# A nanobody against a Peronosporaceae leucine-rich repeat protein

The surface this nanobody covers is made mostly of loops and mixes hydrophobic side chains with polar and charged ones. It belongs to a Peronosporaceae protein, the leucine-rich repeat-containing N-terminal plant-type domain-containing protein, of which the sequence here may be one domain.

Target: MVFHIYNSTITEWSGDSNSISAAAHPRLLVTAVAMTHFPSRFPVGLLQPLPASLLSIQFCGTDFTSLPDDLPSCWHPMAVVAFEYGALTEIPASLLSLQVFTLSLKGNRIETIPQLQEMPPDVDVPELSLTENPLRELPDTLGTPTTPIDRLDLQGTNLTALPPWTQTQVRKTNYMRGTPYCATVAPELQPANVQCGPRSVLDLNLDFPLEFIDAIYTIDRD

Starting nanobody: QVQLVESGGGLVQTGGSLRLSCAASGRTDSLYAMGWFRQAPGKEREFVSSINLDDGYKFYANSVKGRFTISRDNAKNTVYLQMNSLKAEDTAVYYCAATDDRLFGLLSPEIVDYWGQGTQVTVSS

The structures and outcomes are all computed, with no affinity measurements behind them. Numbering runs sequentially along each chain and follows no antibody scheme. Every change is in the binder, and each mutant is compared with the template, the best design so far.

## Hydrophobic contacts of CDR2 and CDR3

What does Y57->L + F104->N do, given that Y57 in CDR2 rests on target D124 and P126, and F104 in CDR3 on target L55?

Prediction: The mutant ranks worse, and the starting design remains the template. It cannot be placed reliably on the target. Losing either aromatic ring could cost packing, but the two effects cannot be separated.

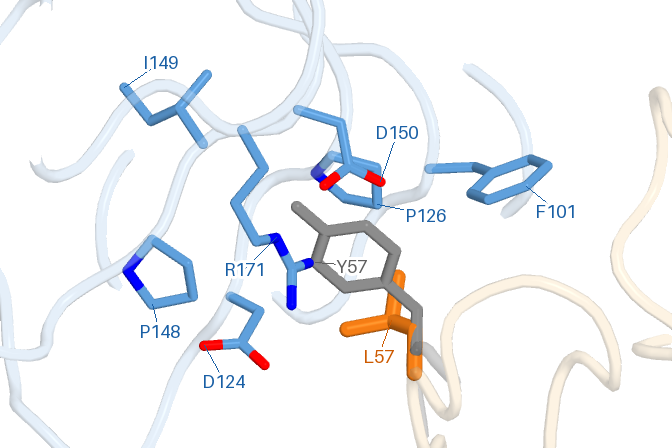
Y57->L near target D124, P126 and D150, with the old side chain gray, the new one orange and target residues blue. Only one of the repeated predictions is pictured each time, with dashes for its possible hydrogen bonds; some don't hold up in repeat predictions, and the text doesn't count them.

L107 in CDR3 lies against target M78 and A79. How does L107->N fare?

Prediction: Predicted affinity falls, and the change is dropped. The mutant's position is uncertain, though a polar amide plausibly suits this hydrophobic patch less well than leucine.

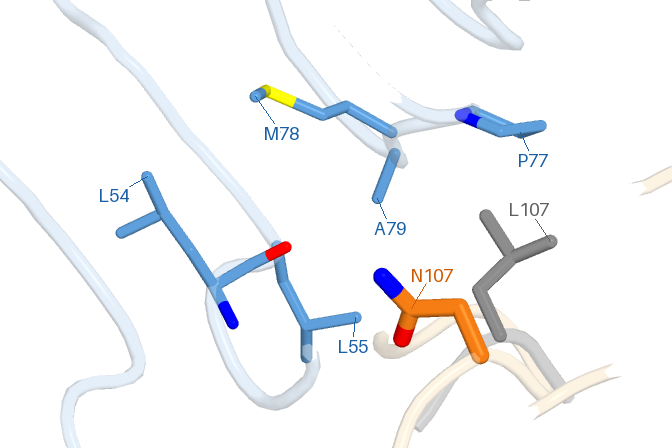
L107->N, overlaid on the template's pose, near target P77, M78 and A79.

What about Y57->L + K58->H, which replaces the tyrosine on target D124 and P126 along with a CDR2 lysine that grazes target Q99?

Prediction: The calculation disfavors the pair, so the template stands. No dependable structure emerges. Both mutants containing L57 rank worse, which casts suspicion on that leucine, but neither tests it alone.

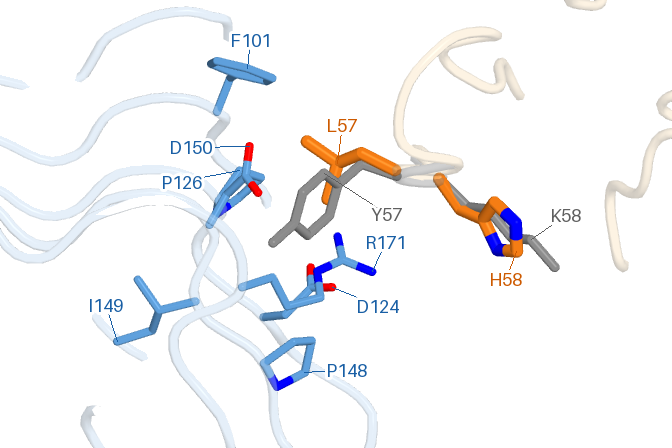
Y57->L + K58->H, overlaid on the template's pose, near target D124, P126 and D150.

## CDR2 beside target D150 and K172

Binder D55 forms a salt bridge with target K172 and sits near the like charge of target D150. What follows from D55->S?

Prediction: Predicted affinity rises sharply, and this mutant becomes the template. S55 makes a backbone hydrogen bond to target R171, while binder D54 takes over the salt bridge to K172. A small, neutral side chain probably relieves repulsion from D150 without crowding the site.

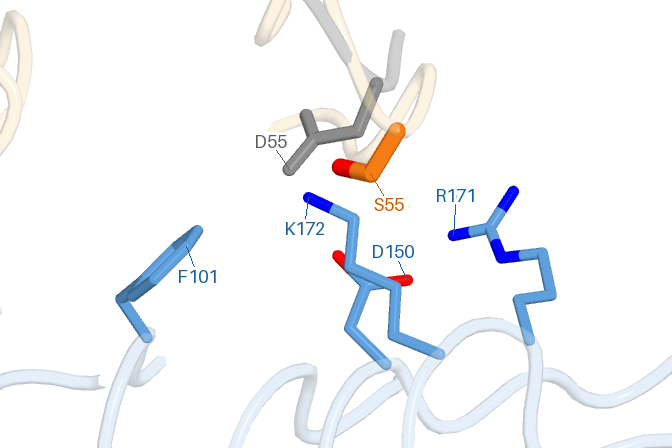
D55->S among target F101, D150, R171 and K172.

## Along CDR3

L103 contacts target L204, while E110 lies against target R27 and L29 and forms a salt bridge with R27. What is the effect of L103->R + E110->A?

Prediction: The mutant ranks better, and both changes are carried forward. R103 has no steady partner, and A110 only brushes target L29 and S53. Binder L107 leaves target P77, M78 and A79, while binder L106 gains contact with M78 and binder P109 with target A52. The new side chains' own contacts do not explain the gain. The loop may settle more favorably, but neither change can be credited alone.

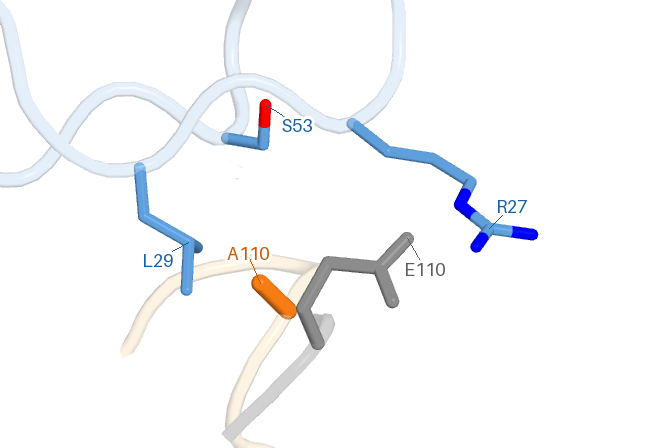
E110->A beside target R27, L29 and S53.

Binder L106 now covers target P77, M78 and A79. How does the complex respond to L106->W?

Prediction: The change is predicted to destabilize the complex greatly, and leucine stays. Tryptophan reaches the same residues, but binder S108 loses its hydrogen bond to the backbone of target S53 and its contact with target L55. The bulky ring seems to displace the neighboring stretch of loop.

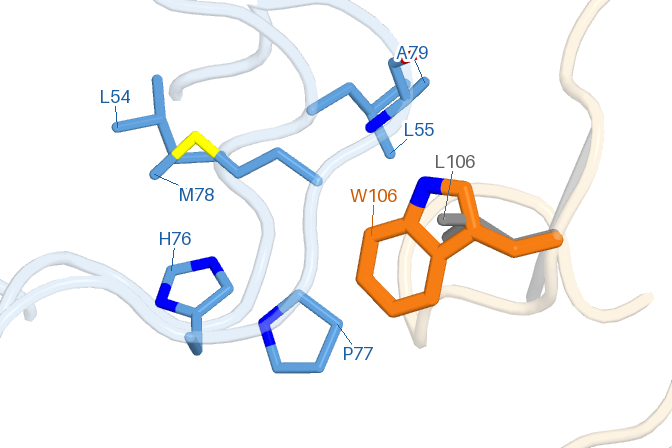
L106->W beside target L55, P77, M78 and A79.

## CDR2 around target F101, D124 and P126

Binder Y57 touches target D124, P126, P148, D150 and R171, and hydrogen-bonds to both the backbone and side chain of D150. What comes of Y57->K?

Prediction: This mutant is expected to be a stronger binder and becomes the template. K57 stays against P126 and forms a salt bridge with D124, plus a hydrogen bond to its backbone. Binder S55 gains contact with P126, and framework N62 hydrogen-bonds to the backbone of target S73. Charge pairing probably helps outweigh the apparent costs: binder D54 now lies near the like charge of D150, and binder S108 loses its hydrogen bond to target S53.

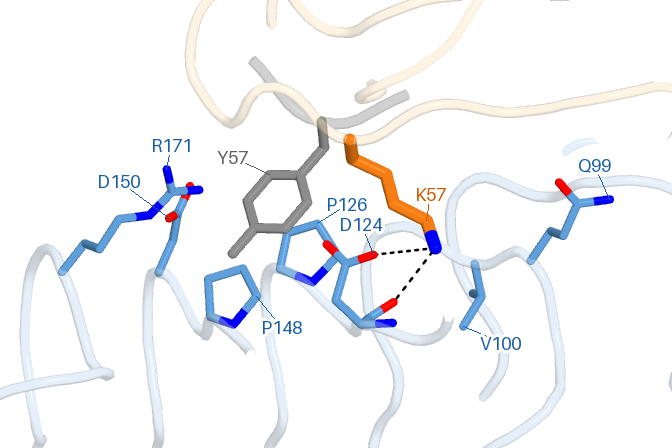
Y57->K among target D124, P126, P148 and D150.

F59 in CDR2 nestles against target P77, Q99, V100 and F101. What does adding a hydroxyl through F59->Y do?

Prediction: The mutant ranks far worse and is set aside. Y59 keeps only Q99 and V100, and the nanobody shifts. Binder Y32 and F47 now meet target F101 and P77, respectively, but binder N52 leaves F101, and the recently gained contacts of S55 and N62 disappear. The hydroxyl may be hard to accommodate in this largely nonpolar spot.

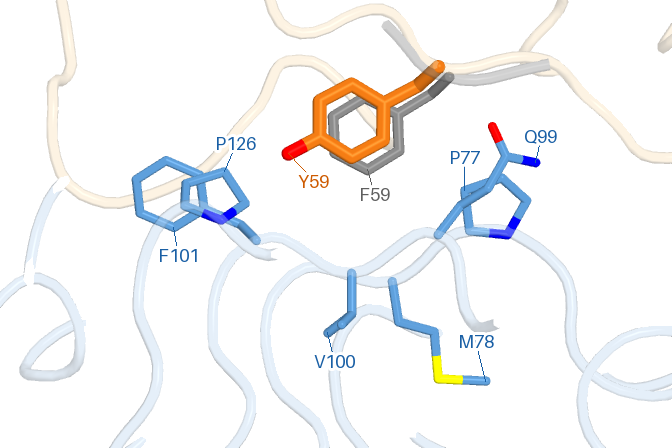
F59->Y beside target P77, Q99, V100 and F101.

Binder S55 touches target F101 and P126 and has its backbone hydrogen bond to target R171. How does S55->E compare?

Prediction: Predicted affinity falls steeply, so serine is kept. E55 lies against target F101 and D150 and lacks the hydrogen bond. Binder N52 loses F101, and binder L106 loses target P77. Placing a longer acidic side chain next to D150 probably brings both repulsion and crowding.

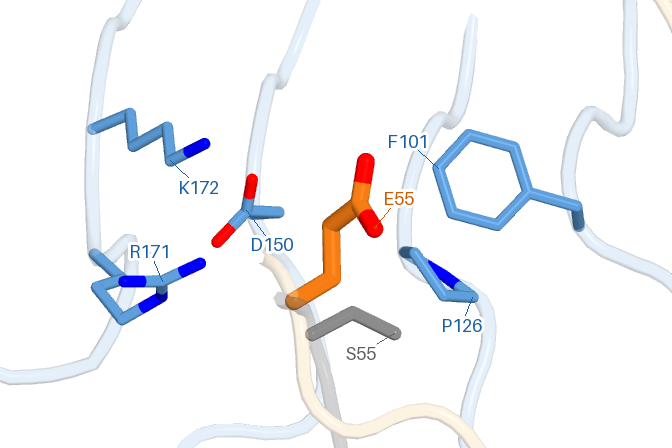
S55->E among target F101, P126, D150 and R171.

And S55->R, which puts a positive charge where serine meets target F101, P126 and R171?

Prediction: The calculation strongly disfavors it, leaving the template unchanged. R55 forms salt bridges with target D124 and D150, touches target P126 and P148, and hydrogen-bonds to the P148 backbone. However, it approaches the positive R171, while binder K57 loses its salt bridge to D124 and binder N52 loses F101. Arginine appears to compete with K57 for a partner, so its new contacts come at a price.

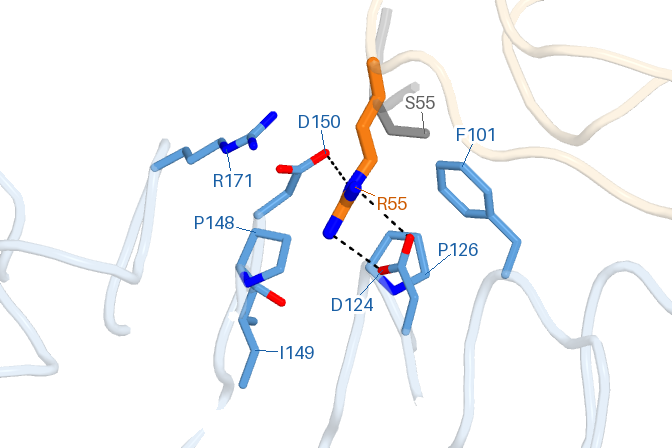
S55->R among target D124, P148, D150 and R171.

## The target's M78 patch and acidic loops

With K57 in the template and binder L106 still on target P77, M78 and A79, what does L106->W do?

Prediction: Once more it ranks far worse and is not kept. W106 holds the patch and also reaches target L55, but binder I111 loses L55 and binder P109 loses target A52. In both templates, the larger ring seems to fit at the expense of other CDR3 contacts.

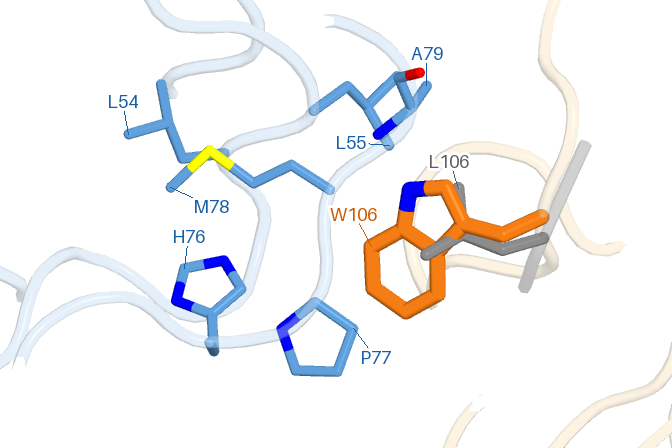
L106->W with target L55, P77, M78 and A79.

Binder K57 pairs with target D124 and leans on target P126. What happens when K57->E reverses its charge?

Prediction: A much weaker binder is expected, and lysine stays. There is no trustworthy structure to inspect, but glutamate would plausibly turn attraction to D124 into repulsion. That fits the earlier preference for lysine over tyrosine.

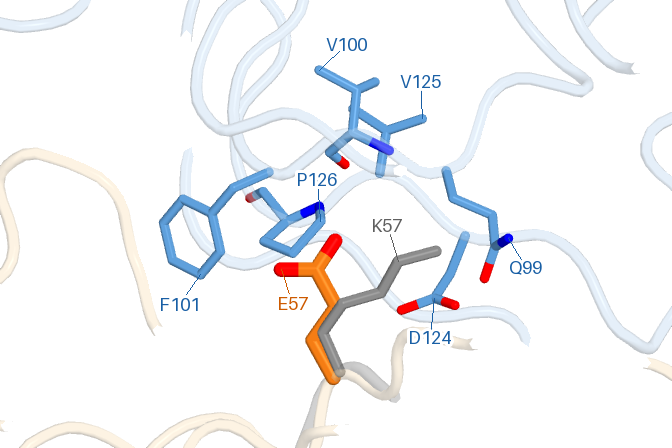
K57->E, overlaid on the template's pose, near target F101, D124 and P126.

In CDR3, R103 makes only glancing contact with target N205, while L106 sits on target P77, M78 and A79. Where does R103->L + L106->G rank?

Prediction: It ranks far worse, and neither change is adopted. How it would sit on the target is unclear. Glycine removes a hydrophobic side chain and loosens the backbone, making it a likely cause, although the return to L103 may contribute.

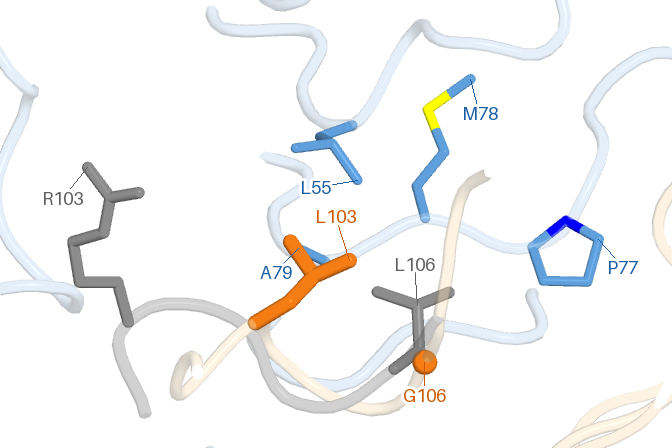
R103->L + L106->G, overlaid on the template's pose, near target P77, M78 and A79.

Binder S55 meets target F101, P126 and R171, and binder A110 skims target L29 and S53. What results from S55->L + A110->T?

Prediction: The pair is predicted to destabilize the complex severely, so the template is retained. L55 of the binder keeps serine's contacts and adds target D150, while T110 rests on L29. These contacts do not explain the loss. Extra bulk at binder position 55 would fit the glutamate and arginine results, but threonine could also be responsible.

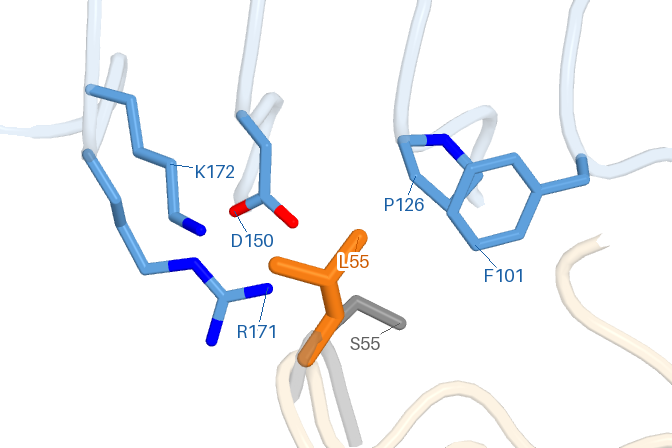
S55->L among target F101, P126, D150 and R171.

## The whole interface

The best design carries D55->S + Y57->K + L103->R + E110->A. It ranks far better than the starting nanobody, and its interface is predicted with confidence.

Final nanobody: QVQLVESGGGLVQTGGSLRLSCAASGRTDSLYAMGWFRQAPGKEREFVSSINLDSGKKFYANSVKGRFTISRDNAKNTVYLQMNSLKAEDTAVYYCAATDDRRFGLLSPAIVDYWGQGTQVTVSS

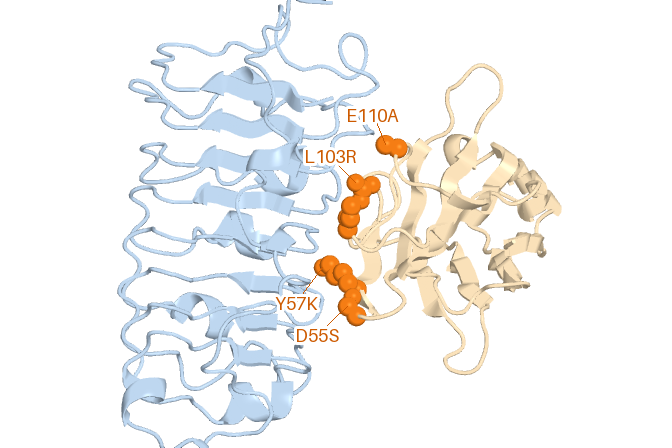
The final complex, with the target pale blue, the binder pale orange and side chains that differ from the start as orange spheres.

In CDR2, the predictions favor a small, neutral serine at 55 beside target F101 and P126, a positive lysine at 57 facing target D124, and phenylalanine at 59 against target P77, Q99, V100 and F101. Binder D54 pairs with target K172, and framework Y60, N62 and K65 add support at target Q99 and S73.

In CDR3, they favor a medium-sized hydrophobic residue, leucine, at 106 on target P77, M78 and A79. Binder F104 and I111 cover target L55, and binder P109 meets target A52. R103 and A110 are favored as a pair despite making little contact.

The calculations argue against charged or bulky residues at binder position 55, a negative charge at 57, tyrosine at 59, and tryptophan or probably glycine at 106. On this surface, they tend to disfavor a side chain that gains contacts by taking them from its neighbors.